Client: Which surface does this minibinder cover on thiamine biosynthesis protein ThiS, from an unclassified member of the Parcubacteria group?

Target: MTTAAEPRRESTVRLVVQDQTERVPFTSGLTVAGLLQSKGVVPNGKNTVSVNGEPVRDPRERTVRENDLVVVTPKVANG

Starting binder, 70 residues: GPEEEAEEKILRKLLKIYRKEIEEARKNGLDVKVPSFLYNFAENYMSKGYFEIPSMFIKLIKKELEELKQ

Co-folded model of the target and the binder:
């Protein structure tokens, strides 16, 4: 018998917007776009979104996973 | 200019300090994935001459390390 530890009972993702961080609980299937929308952050041409250090091409197609780090920063090379 | 060079030197010293703290936490078995990604972002922006974003990430690295050590 394999006595697996109970999985973590809460699924959370770490969200960083500018200089603020928070843990956001979520249910399976939440996308990065859905996460950002729930926080009033709309990804547009003025922001870069990364997950675990990798830029996200389409936040609508990337689902969040437990303990993911989602970072939203302003684009710095724009006018 | 000399003011921007002085700011860069301060930020690089802070990044070295937090890099060492991240390594120590890693050796102690802590999950340093989040502060490590923030560190890498800060270094990449420093190499491009952008200092505002690294300053923000340094604050976040500090908070993440403090939470890990709780």

Consultant: The site spans several strands and their neighboring loops, where valines, a leucine and a proline lie among polar and charged residues. All the structures and effects on binding we discuss are computed, not measured. Each design is compared with its parent, the best design up to that point. The first parent is the starting binder, which has no reliably predicted position on the target.

Client: What does M56N, in the binder's third helix, do?

Consultant: It leaves predicted binding about the same, so the parent stays. Neither methionine nor the shorter, polar asparagine gives a dependable binding geometry.

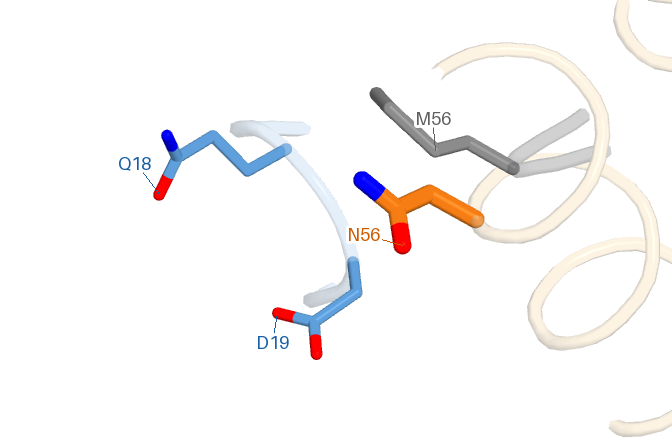
M56N is shown with target Gln18 and Asp19, with the old side chain gray, the new one orange and target residues blue, as in all close-ups. Dashes in these pictures mark polar contacts in a single prediction; only those that persist from model to model count as bonds in the text.

Client: And Y45F, in the second helix?

Consultant: It performs much like the parent in silico and is set aside. With or without the hydroxyl, the binder's placement is too uncertain to assign contacts.

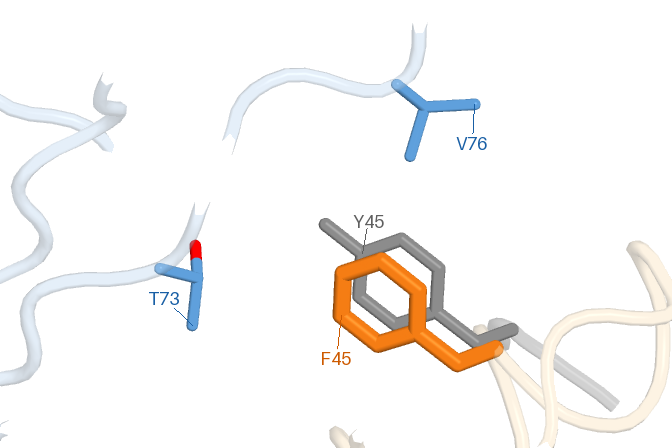
Y45F appears with target Thr73 and Val76.

Client: What about I53V, in the third helix?

Consultant: Predicted binding is essentially unchanged, and Ile53 stays. Trimming a carbon from this branched side chain leaves the docking unresolved.

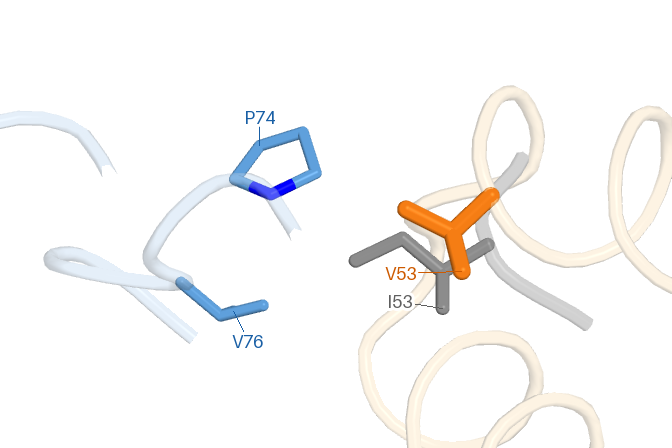
I53V is shown with target Pro74 and Val76.

Client: How does M56W fare?

Consultant: It is predicted to strengthen binding greatly, and this design becomes the parent. Where Met56 gives no trustworthy arrangement, binder Trp56 rests against target Gln18, Asp19 and Pro74. Its broad, rigid rings plausibly span the loop and the proline in a way that methionine and asparagine cannot.

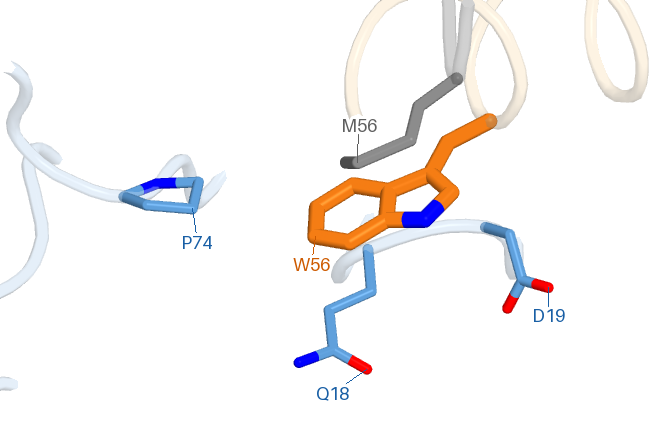
M56W is shown with target Gln18, Asp19 and Pro74.

Client: What happens with L60F, a turn further along that helix?

Consultant: The design is predicted to bind about as well, so Leu60 stays. Both side chains cover target Val16, Asp19, Gln20 and Thr21. Elsewhere, binder Leu38 gains contact with target Leu69, and binder Glu64 with target Arg14, while binder Lys59 loses its salt bridge to target Asp19. These shifts may cancel out.

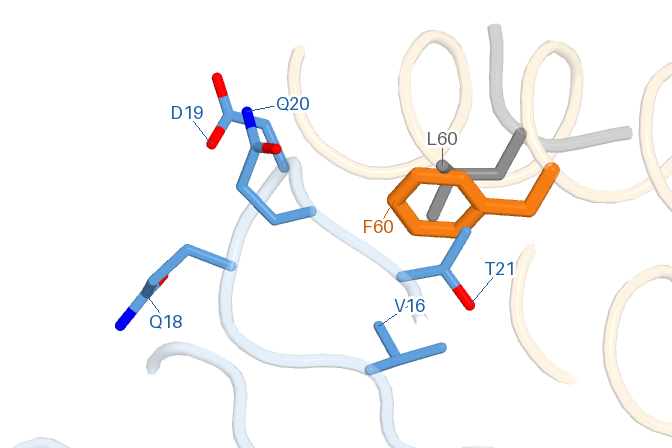
L60F appears with target Val16, Gln18, Asp19, Gln20 and Thr21.

Client: And L38R, in the second helix?

Consultant: It underperforms badly in silico and is dropped. Binder Leu38 only grazes target Val16, yet with arginine the binder can no longer be placed reliably. A long, charged side chain may be hard to accommodate beside that nonpolar surface.

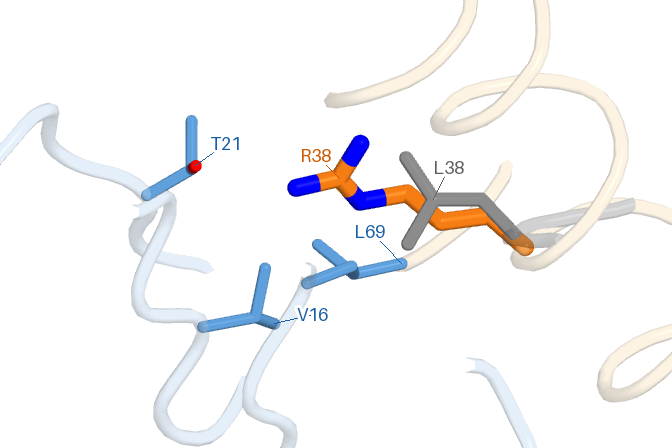
The L38R variant is laid onto the parent's pose, with target Val16, Thr21 and Leu69.

Client: What does L38V do at the same position?

Consultant: It is predicted to weaken binding sharply, so Leu38 remains. The docking again becomes uncertain, which means charge cannot account for both results. Leucine's faint contact with the target explains little; perhaps its shape supports the binder's own helices.

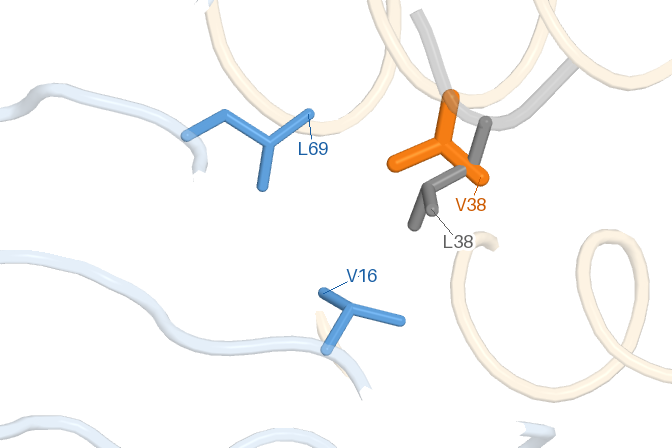
L38V is shown with target Val16 and Leu69.

Client: What about Y45F, now on the parent carrying Trp56?

Consultant: This design is predicted to bind better and becomes the parent. Binder Tyr45 lies against target Thr73 and Val76 and hydrogen bonds to the backbone of target Pro74. Phe45 gives up that bond but keeps the packing, so the hydroxyl may cost more to pull out of water than its bond repays. The same change makes no difference in the starting binder, suggesting that it matters only once there is a settled interface.

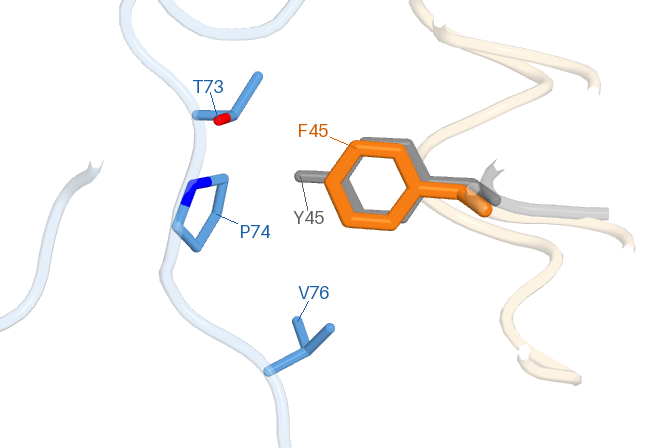
Y45F appears with target Thr73, Pro74 and Val76.

Client: How does L60V compare?

Consultant: It comes out level in silico and is not kept. Binder Val60 retains target Val16, Asp19 and Thr21 but loses Gln20. Meanwhile, binder Leu38 and Phe57 settle against target Val16, and binder Lys59 against target Asp19, possibly compensating for the smaller side chain.

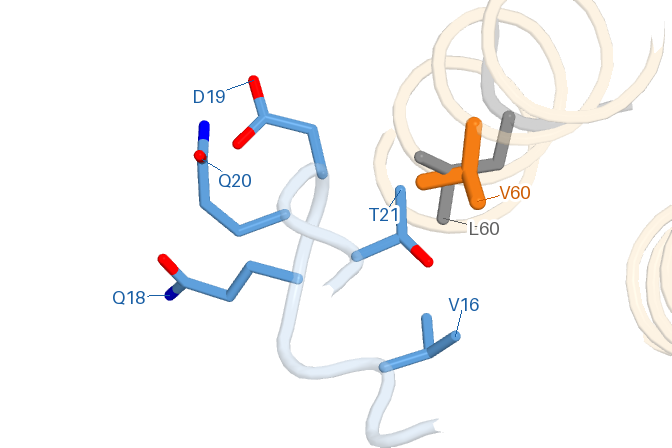
L60V is shown with target Val16, Gln18, Asp19, Gln20 and Thr21.

Client: And L60R?

Consultant: That change is predicted to destabilize the complex severely, so the parent stands. Leucine's fit against target Val16, Asp19, Gln20 and Thr21 gives way to an unresolved interface. Although the aspartate might seem a partner for arginine, the similar results for leucine, phenylalanine and valine suggest that this position needs a nonpolar side chain, with latitude in size.

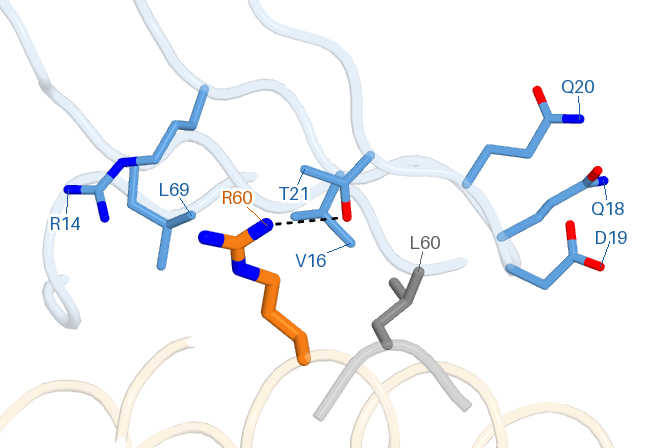
L60R appears with target Arg14, Val16, Gln18, Asp19, Gln20, Thr21 and Leu69.

Client: What comes of F41V, in the second helix?

Consultant: The design is predicted to bind far worse and is discarded. Binder Phe41 lies across target Ser50, Gly53 and Val71, whereas Val41 makes no lasting contact. Such small target residues probably leave room that takes a large side chain to fill. Binder Phe37 picks up target Val71, but binder Lys33 loses its hydrogen bond to the backbone of target Asn67, and binder Leu60 loses target Val16 and Asp19.

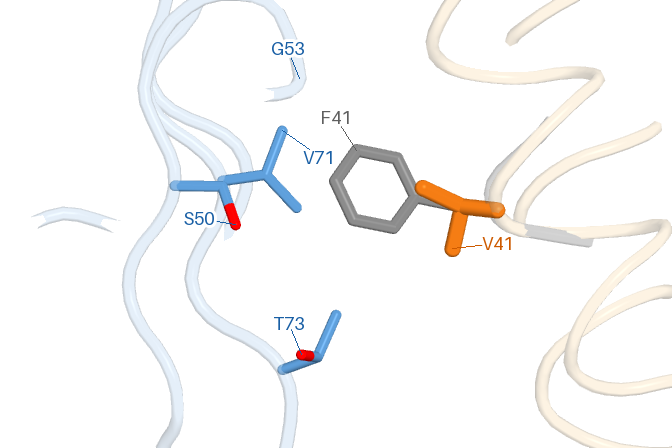
F41V is shown with target Ser50, Gly53, Val71 and Thr73.

Client: What about F45L?

Consultant: It is predicted to weaken binding substantially, and Phe45 stays. The ring touches target Thr73 and Val76, while leucine reaches only Val76. Along the same helix, binder Lys33, Phe37 and Phe41 lose their contacts with target Asn67, Asn52 and Ser50, respectively. Being hydrophobic is apparently not enough here; the ring may help seat the whole helix.

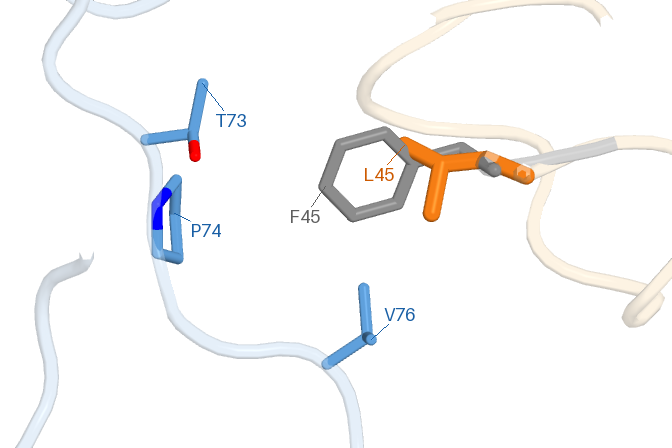
F45L appears with target Thr73, Pro74 and Val76.

Client: And F45R?

Consultant: In silico it underperforms by a wide margin, so it is dropped. Binder Arg45 trades packing against target Thr73 and Val76 for a hydrogen bond to the backbone of target Ala77. Binder Phe37 moves from target Asn52 to Val71, and binder Phe41 loses target Ser50 and Gly53. New contacts from binder Tyr50 to target Asn78 and from binder Ile53 to target Thr73 do not appear to make up for the missing ring.

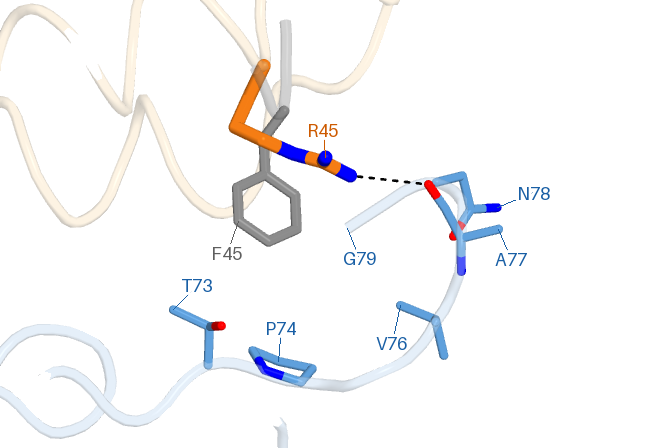
F45R is shown with target Thr73, Pro74, Val76, Ala77, Asn78 and Gly79.

Client: How does F57L, in the third helix, turn out?

Consultant: It is predicted to destabilize the complex markedly and is not carried forward. Binder Phe57 sits against target Val71 and Thr73, but with leucine no clear binding mode emerges. The ring's reach and flat face may be needed to cover that strand.

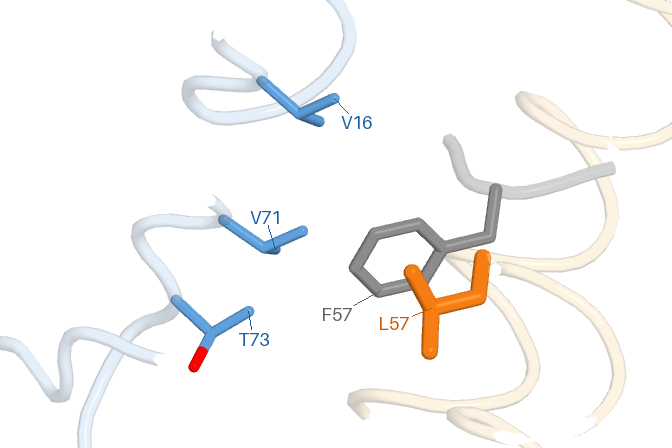
F57L appears with target Val16, Val71 and Thr73.

Client: What does W56Y do?

Consultant: With tyrosine the design is predicted to bind much worse, so Trp56 stays. The contacts with target Gln18, Asp19 and Pro74 give way to uncertain docking. Since methionine, asparagine and tyrosine all leave the binder unsettled, the size and shape of tryptophan's fused rings seem to matter beyond aromatic character alone.

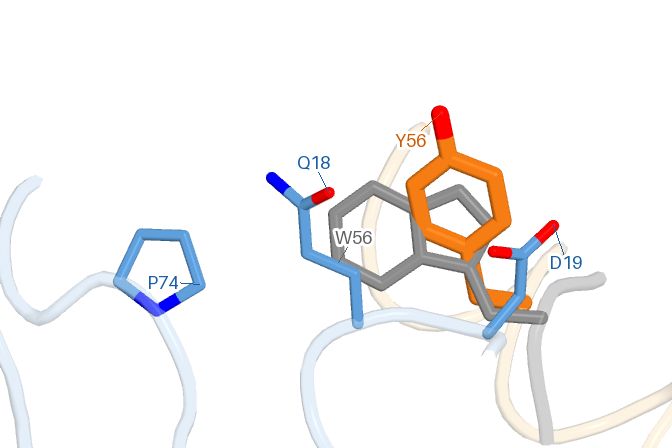
W56Y is shown with target Gln18, Asp19 and Pro74.

Client: What about K33R, early in the second helix?

Consultant: It is predicted to stabilize the complex, giving a new parent. Binder Lys33 hydrogen bonds to the backbone of target Asn67. Arg33 keeps that bond and also bonds to target Asn52, probably because its branched guanidinium group can donate in several directions and so link these loops. Binder Lys59 also gains packing against target Asp19.

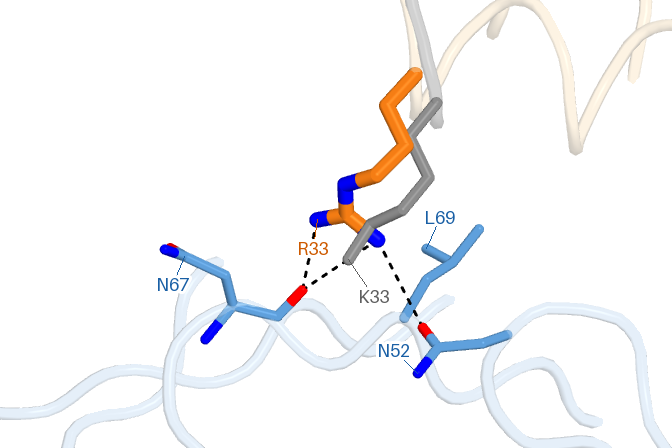
K33R appears with target Asn52, Asn67 and Leu69.

Client: And F37I, one turn along?

Consultant: This design outperforms the parent in silico and replaces it. Binder Phe37 touches target Asn52, Gly53 and Leu69, while Ile37 keeps Asn52 and Leu69 only. Losing a contact does not explain the gain, though the more compact side chain may fit more comfortably between its neighbors on the helix.

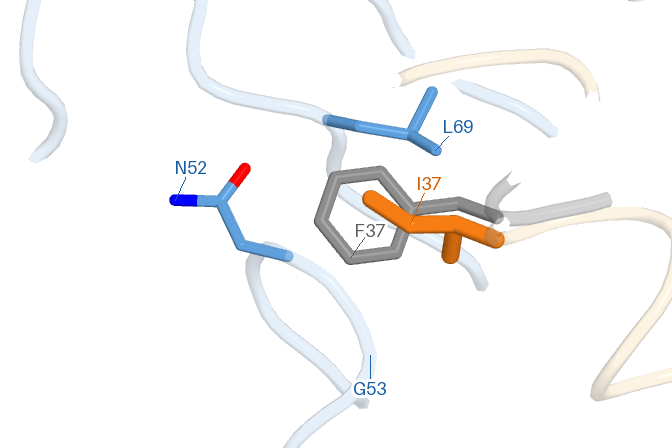
F37I is shown with target Asn52, Gly53 and Leu69.

Client: How does L30K fare, in the loop before that helix?

Consultant: Predicted binding hardly moves, and Leu30 stays. Neither residue engages the target consistently, which probably explains why the added charge matters so little.

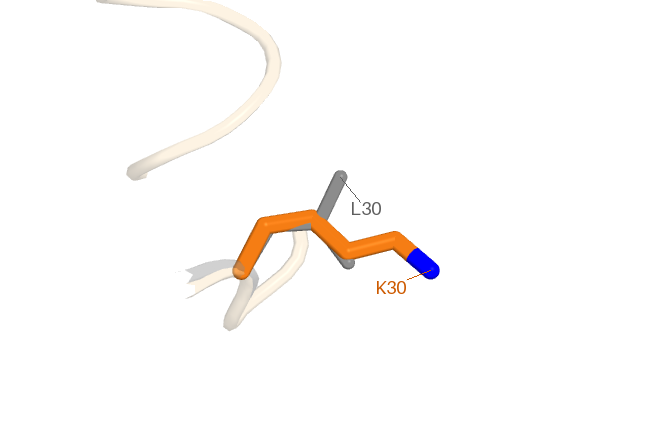
L30K is shown with no target residue close enough to draw.

Client: What about M46I, in the second helix?

Consultant: It roughly matches the parent in silico and is not adopted. Despite sitting next to binder Phe45, neither methionine nor isoleucine makes sustained contact with the target.

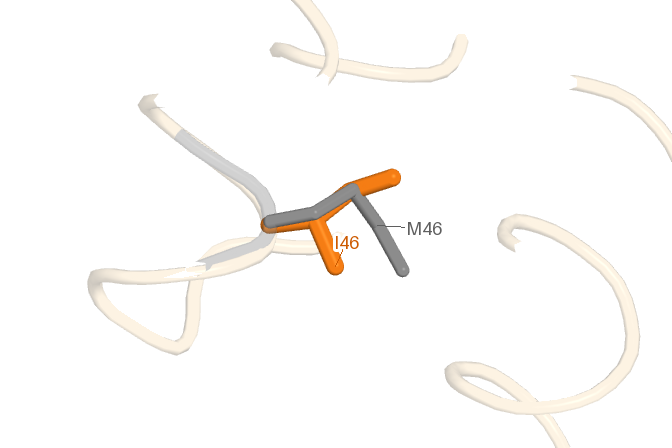
M46I appears without target residues, as none is near enough to draw.

Client: Which design is best overall?

Consultant: The one carrying M56W, Y45F, K33R and F37I. It is predicted to bind far better than the starting binder, and its interface is modelled with confidence.

Final binder: GPEEEAEEKILRKLLKIYRKEIEEARKNGLDVRVPSILYNFAENFMSKGYFEIPSWFIKLIKKELEELKQ

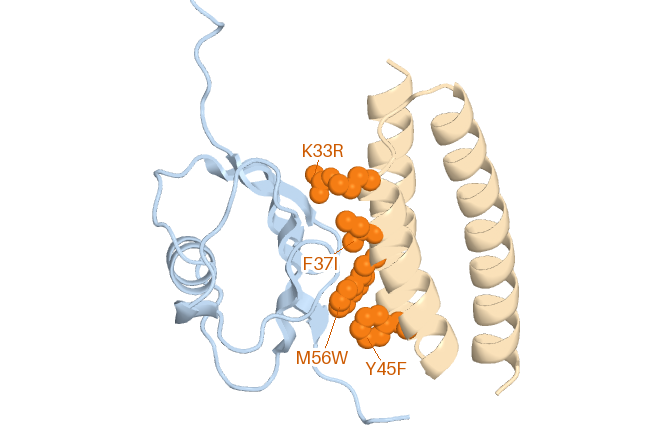
The whole final complex is shown with the target pale blue, the binder pale orange and the side chains that differ from the start as orange spheres.

Client: So what does this target want from a binder?

Consultant: The predictions favor an aromatic center presented by the second and third helices. Binder Trp56 spans target Gln18, Asp19 and Pro74, and binder Phe57 covers target Val71 and Thr73. Binder Phe41 lies over target Ser50, Gly53, Val71 and Thr73, while binder Phe45, preferred to tyrosine, meets target Thr73 and Val76.

Around those rings, they favor isoleucine over phenylalanine at binder position 37, against target Asn52 and Leu69, and arginine over lysine at position 33, bonding to target Asn52 and the Asn67 backbone. Binder position 60 accepts leucine, valine or phenylalanine, whereas position 38 favors leucine despite scant target contact. The final model also has salt bridges from binder Lys59 to target Asp19 and from binder Glu64 to target Arg14, plus packing from binder Val34, Tyr50 and Ile53, though no change isolates their contribution to this interface.

The predictions argue against smaller replacements for the rings at binder positions 41, 45, 56 and 57, against arginine at 38, 45 or 60, and against valine at 38. At position 45 in particular, they favor a well-seated nonpolar ring over a hydrogen bond to the target's backbone.